How can a small protein hold on to a site that mixes an exposed strand edge, nonpolar side chains and charges of both signs? Backbone groups need hydrogen-bond partners, nonpolar surfaces need a close fit, and charges are costly to take out of water unless something compensates. That is the problem an LSM domain-containing protein from Euryarchaeota poses for a minibinder of 94 residues. Every structure and outcome described here is computed, not measured.

The target sequence is: MPAKRKYWDEFERNLGKLVEVHTFDGKVYRGFLSSYEEKHGNIYLERVKEKREIDGEERFEVVEGVGIAFRGHNVTRIIFLER

The starting binder is: GSVRVPFPFLSFIDDKGTVYVHVRDGDDRYLYEFDKDGNADVYDLNKNEKVENLKDIKILEIKKDSVTVRTDDGEEYKAVYDKKTDTVRFYLLN

In the starting model, the binder's ninth strand runs alongside the target, with binder V88 and F90 making backbone hydrogen bonds to target A69, G67 and V66. Other binder strands meet target S35, K39 and H40. All edits are to the binder. Each variant is made from, and compared with, the best design so far, called the working design.

What happens when Y91N puts a small amide in the ninth strand?

Prediction: The edit is expected to hurt binding severely. Binder Y91 rests against E64 and G65 in a target loop, whereas the variant cannot be placed reliably on the target. The ring's broad surface may help seat this end of the strand, though there are no dependable new contacts to check this against.

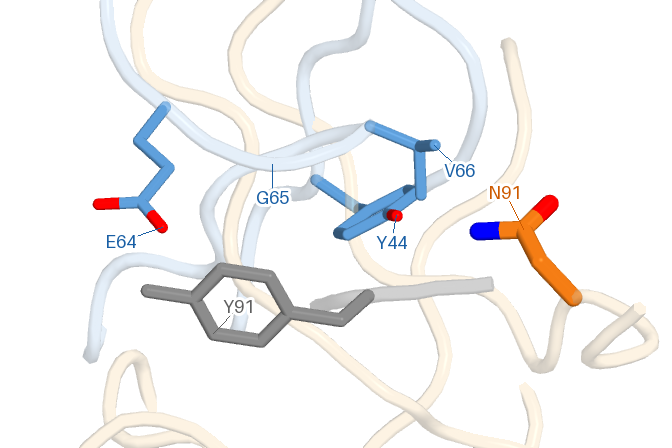
Y91N overlaid on the earlier pose near target Y44, E64, G65 and V66, with the old side chain gray, the new one orange and target residues blue. The close-ups each come from a single predicted structure, whose polar contacts are dashed; the description keeps to bonds found in a majority of the models.

How does T87F, earlier in the same strand, fare?

Prediction: It ranks far lower. Binder T87 fits against target I68 and F70, and with phenylalanine the binding arrangement becomes uncertain. Nonpolar neighbors do not guarantee room for a ring, and a compact, strand-favoring threonine may simply fit better.

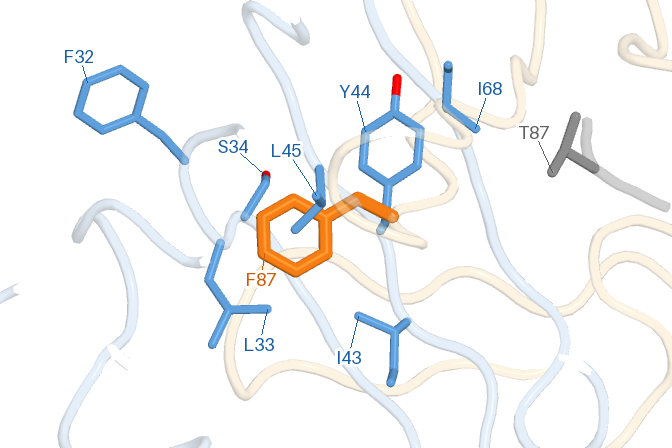
T87F overlaid on the earlier pose, with target residues including F32, Y44 and I68.

What does a phenylalanine do one position along, in V88F?

Prediction: It is tolerated, with about the same rank, and the working design keeps valine. The backbone hydrogen bond to target A69 persists, and the ring adds contact with target R71. An extra contact need not bring a benefit.

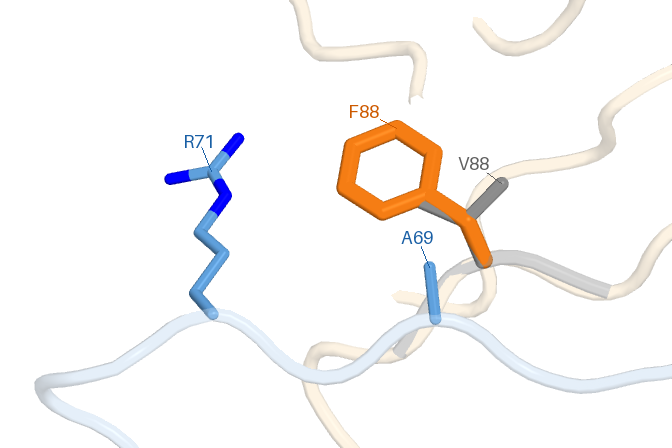
V88F beside target A69 and R71.

What follows when F90V exchanges a ring for a short, branched side chain?

Prediction: The edit is predicted to improve binding. Binder F90 lies against target Y44, G67, I68 and A69. Valine touches target V66 instead and preserves the backbone hydrogen bonds to V66 and G67. Its preference for strands and its smaller bulk may let the backbones pair more comfortably. The gain comes even though binder D27 now approaches the like-charged target E12. F90V enters the working design.

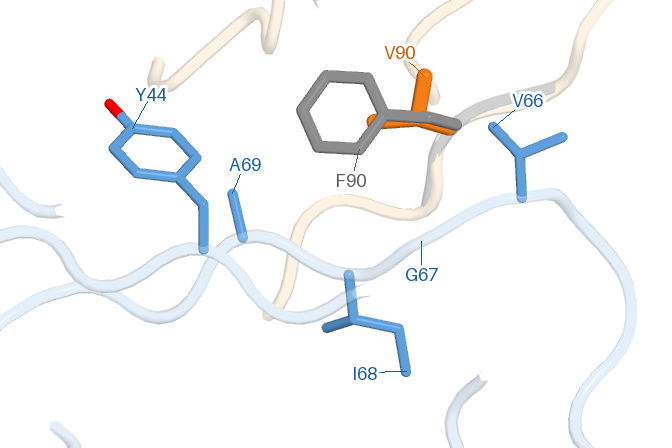
F90V among target Y44, V66, G67, I68 and A69.

Are two positive side chains interchangeable in R29K?

Prediction: The variant underperforms in silico. In the binder's third strand, R29 forms a salt bridge with target E38, lies against Y36 and hydrogen-bonds to its backbone, despite the nearby positive charge of target R5. Lysine still hydrogen-bonds to Y36 but pairs with target E12. Arginine's flat, branched tip probably serves Y36 and E38 together in a way that lysine cannot.

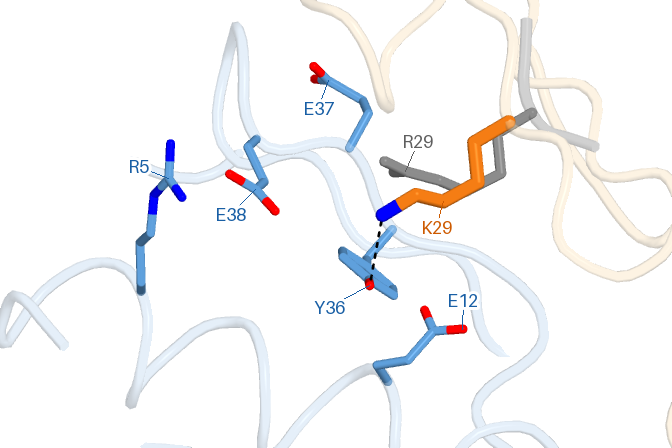
R29K with target R5, E12, Y36, E37 and E38.

What about the same exchange in a binder loop, R4K?

Prediction: The rank is essentially unchanged. Neither side chain has a lasting contact with the target, which may explain the indifference. Binder L10 gains contact with target Y44, but the edit is not carried forward.

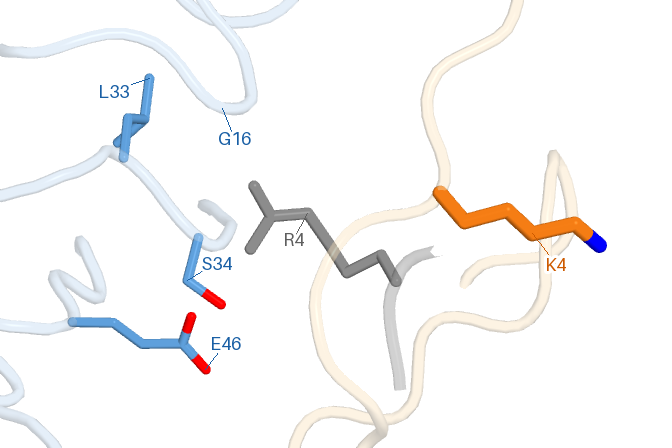
R4K with target G16, L33, S34 and E46.

Does reversing that charge with R4E matter?

Prediction: The reversal is predicted to impair binding. Glutamate also makes no lasting contact, but binder R24 loses its salt bridge to target E12, and binder D27 moves away from E12. Since lysine is tolerated, position 4 may favor positive charge through longer-range electrostatics.

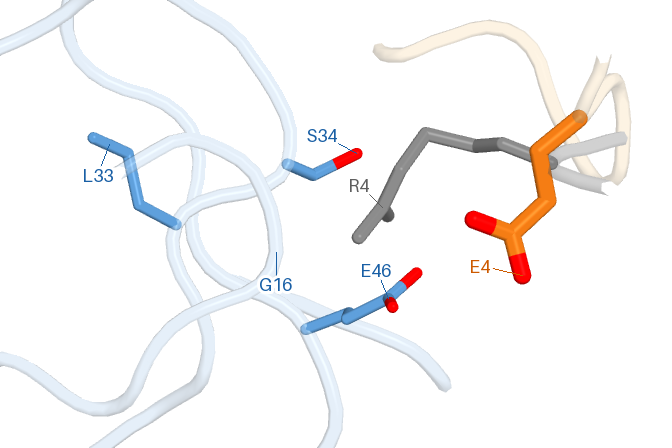
R4E with target G16, L33, S34 and E46.

What comes of Y43D+Y91F, which replaces two tyrosines?

Prediction: The pair outperforms the working design in silico. In the binder's fourth strand, Y43 only grazes target K39, while aspartate forms a salt bridge with it and binder E33 gives up its own. F91 keeps the contacts with target E64 and G65, suggesting that they do not need the hydroxyl. Either edit or both could supply the gain, and both join F90V in the working design.

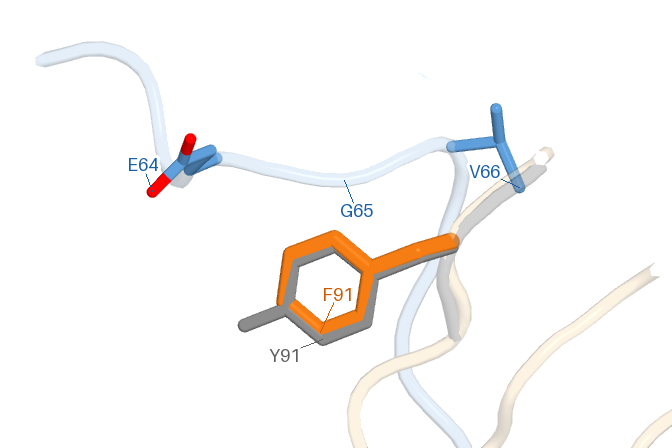
Y91F beside target E64, G65 and V66.

How does the binder respond to the smaller residues of F9G+T85S?

Prediction: This variant ranks lower. F9, in the binder's first strand, covers target S34 and Y44, while glycine hardly reaches Y44. At loop position 85, serine keeps the backbone hydrogen bond with target N74 but loses threonine's contact with K27. Binder H22 also parts from target Y44, and binder R24 from target S35. This comparison alone cannot divide the responsibility.

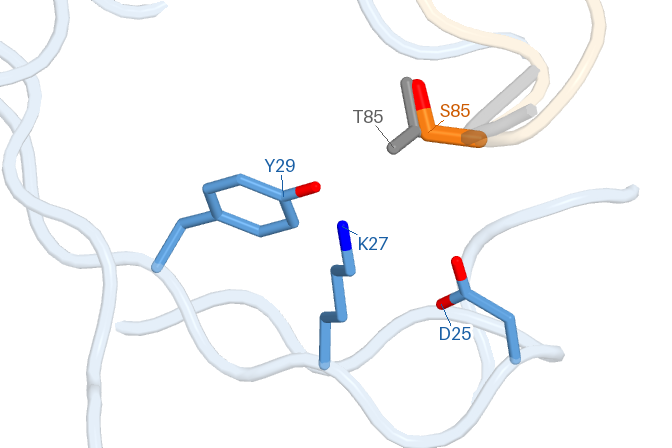
T85S near target D25, K27 and Y29.

What is the effect of removing one ring and adding another in F12L+D43F?

Prediction: The combination is expected to hurt. F12, in the binder's first strand, sits against target H40 and R71, whereas leucine only brushes R71. F43 cannot form aspartate's salt bridge, and target K39 returns to binder E33. Both losses are plausible causes.

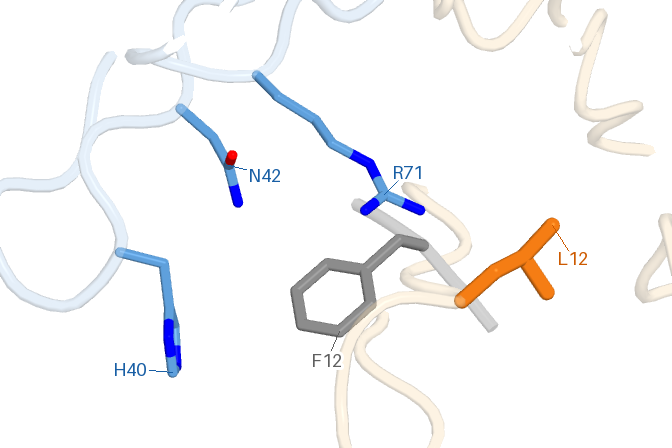
F12L near target H40, N42 and R71.

What does a longer, more flexible side chain do in L10M?

Prediction: It underperforms in silico. L10, in the binder's first strand, has marginal contact with target A69, and methionine only skims A69 and Y44. Binder Y77 gains contact with target V66. These contacts do not explain the decline.

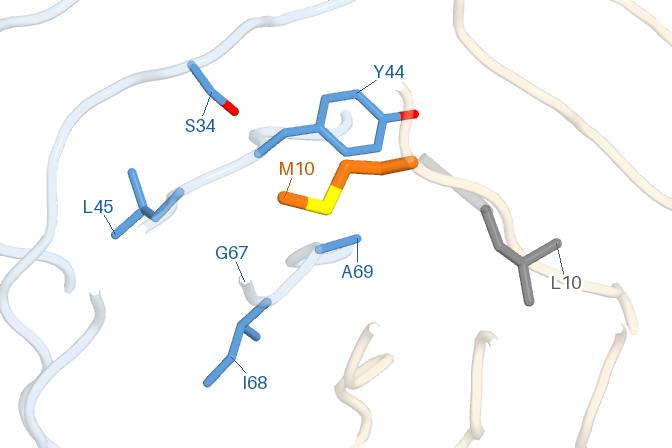
L10M, with the old binder overlaid on the new pose, near target residues including Y44 and A69.

How does H22L, a polar-to-nonpolar edit in the second strand, compare?

Prediction: It is predicted to be damaging. Binder H22 hydrogen-bonds to target S35 and touches E37 and Y44. Leucine lies along target S35, Y36 and E37, but its side chain cannot make that bond, and binder R24 loses its own bond to S35. This patch seems to need polar partners as well as coverage.

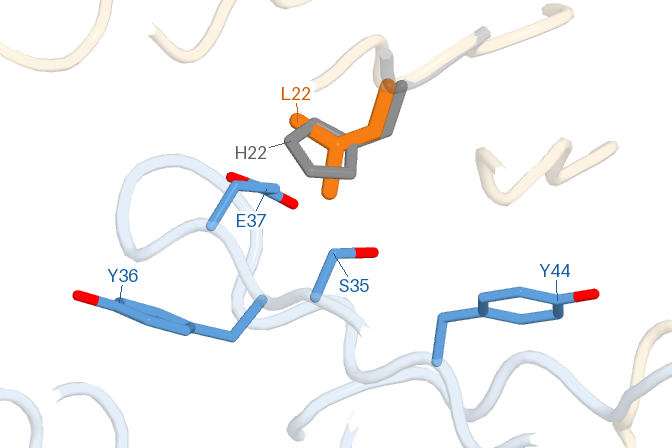
H22L among target S35, Y36, E37 and Y44.

Where does R29E+F91L stand against the working design?

Prediction: It ranks far lower. Glutamate at binder position 29 loses the salt bridge to target E38 and the hydrogen bond to Y36, and brings negative charge toward an acidic patch. L91 makes only glancing contact with the target loop at E64 and G65. Both changes echo the earlier sensitivity of these positions, but their shares are unknown.

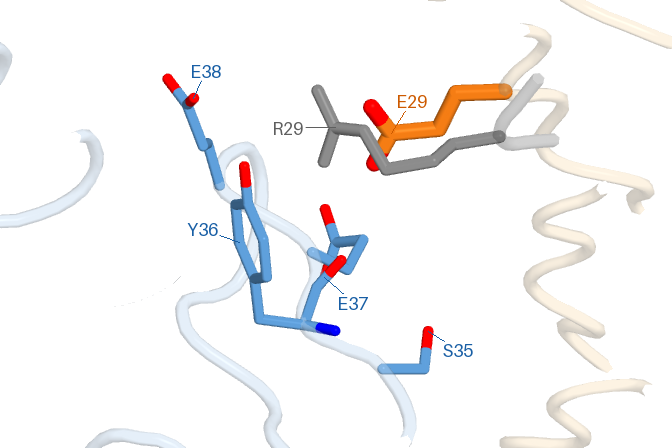
R29E near target S35, Y36, E37 and E38.

What does F9G do by itself?

Prediction: It is predicted to impair binding. Contact with target S34 disappears, little remains with Y44, and binder R24 no longer rests against target S35. Losing the ring's surface is a likely cause, and glycine may also loosen the strand.

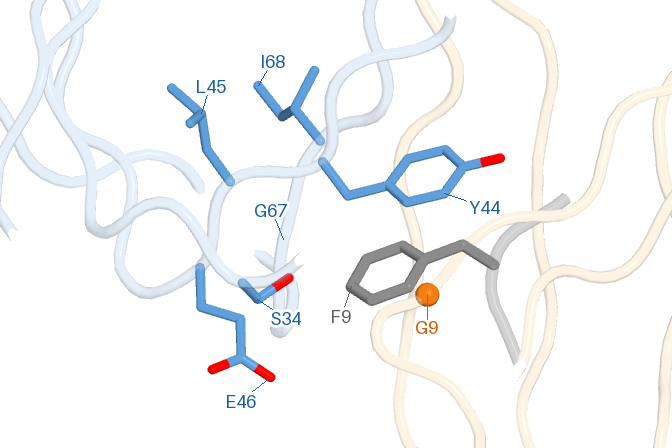
F9G with target residues including S34, Y44 and E46.

And what does T85S do by itself?

Prediction: It is tolerated, ranking about level with the working design, which keeps threonine. Contact with target K27 goes, the backbone bond with N74 stays, and binder I13 gains a backbone hydrogen bond with target R71. The separate edits point to F9G as the liability in F9G+T85S.

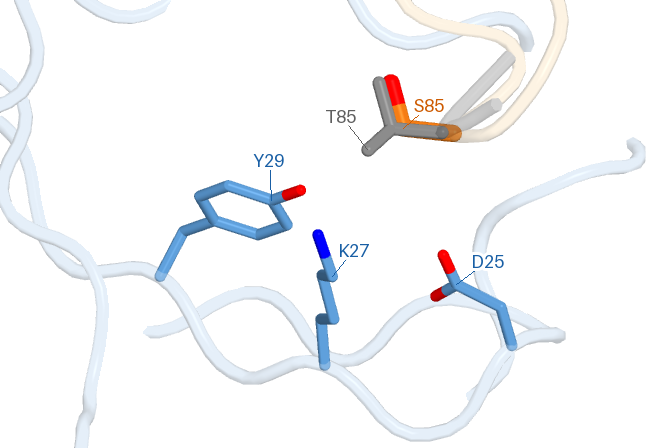
T85S with target D25, K27 and Y29.

What happens when D43Y+D86Q neutralizes two aspartates?

Prediction: The variant ranks lower. Binder D86, in the ninth strand, makes a salt bridge with target R71, a hydrogen bond with H73 and a backbone hydrogen bond with N74. Glutamine keeps only the H73 bond and some contact with N74. Y43 meanwhile yields target K39 to binder E33. The lost charge pairs probably matter, although neither edit is isolated.

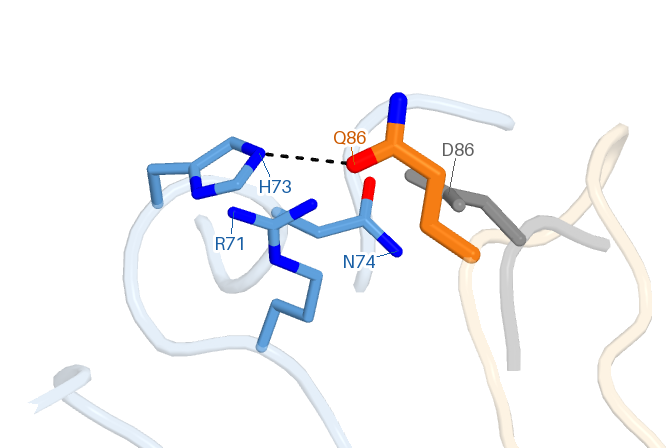
D86Q beside target R71, H73 and N74.

How do the loop edits F7Y+L45A play out?

Prediction: Together they are expected to hurt greatly. Binder F7 leans on target E46, while tyrosine only grazes S34, Y44 and E46. Binder L45 touches target E37, while alanine has no stable partner. Binder H22 and R24 lose contacts too, so the disturbance appears to spread, though either edit could start it.

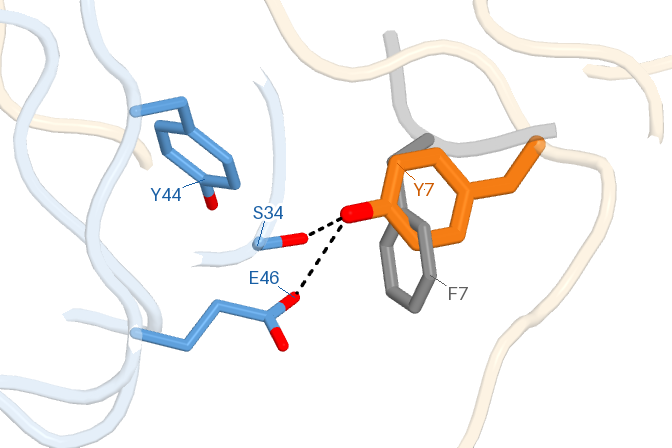
F7Y near target S34, Y44 and E46.

What does F12L do when binder D43 stays in place?

Prediction: It underperforms in silico. Leucine loses target H40 and scarcely meets R71, while binder R24 shifts from target L15 and S35 toward E46. A flat ring probably suits the flat histidine and arginine groups better. Since F12L is unfavorable alone, F12L+D43F cannot establish a cost for D43F.

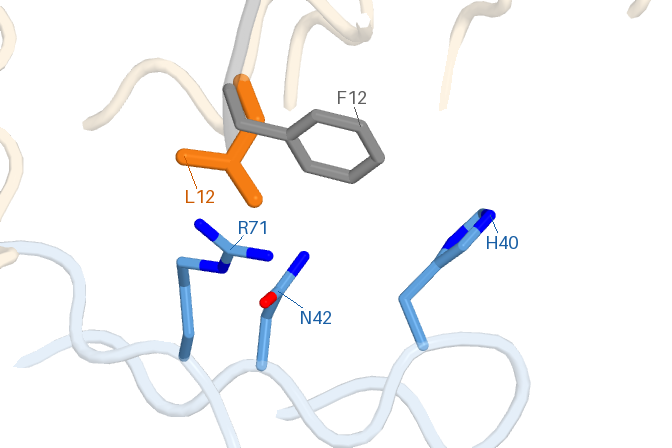
F12L with target H40, N42 and R71.

Can leucine stand in for both first-strand rings in F9L+F12L?

Prediction: The pair is predicted to be damaging. Binder L9 keeps contact with target S34 but loses Y44, and binder L12 holds neither target H40 nor R71. Nonpolar character alone appears insufficient, although F12L could account for the decline without any cost from F9L.

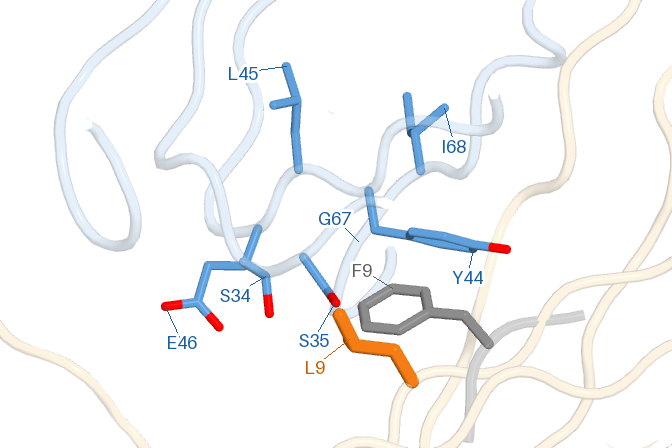
F9L with target residues including S34, S35 and Y44.

The best design overall carries Y43D+F90V+Y91F. It ranks far higher than the starting binder, and its interface is predicted with confidence.

Its sequence is: GSVRVPFPFLSFIDDKGTVYVHVRDGDDRYLYEFDKDGNADVDDLNKNEKVENLKDIKILEIKKDSVTVRTDDGEEYKAVYDKKTDTVRVFLLN

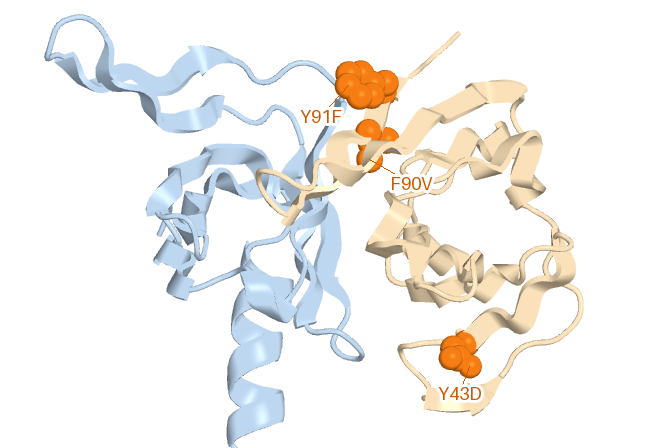
The final complex, with the target pale blue, the binder pale orange and side chains that differ from the start as orange spheres.

What does this target want from a binder? The predictions favor a strand that pairs its backbone with target V66, G67 and A69. Along that binder strand, compact, branched side chains do better than phenylalanine at T87 and V90, while position 88 accepts valine or phenylalanine. An aromatic ring at binder position 91 is favored against target E64 and G65. Rings also suit binder F9, against target S34 and Y44, and binder F12, against target H40 and R71.

Around these contacts, the models favor specific polar partners: binder H22 for target S35, and binder R29 for target Y36 and E38. Binder aspartates at 43 and 86, facing target K39 and R71, also belong to the favored design, as do binder F7 and L45, but their support comes only from paired edits.

The predictions argue against adding bulk at binder position 87, removing the rings at 9, 12 or 91, putting leucine at 22 or methionine at 10, and placing negative charge at 4 or, probably, 29. Even lysine for arginine, tolerated at position 4 where there is no lasting contact, is disfavored at position 29, where the shape of the charged group appears to count.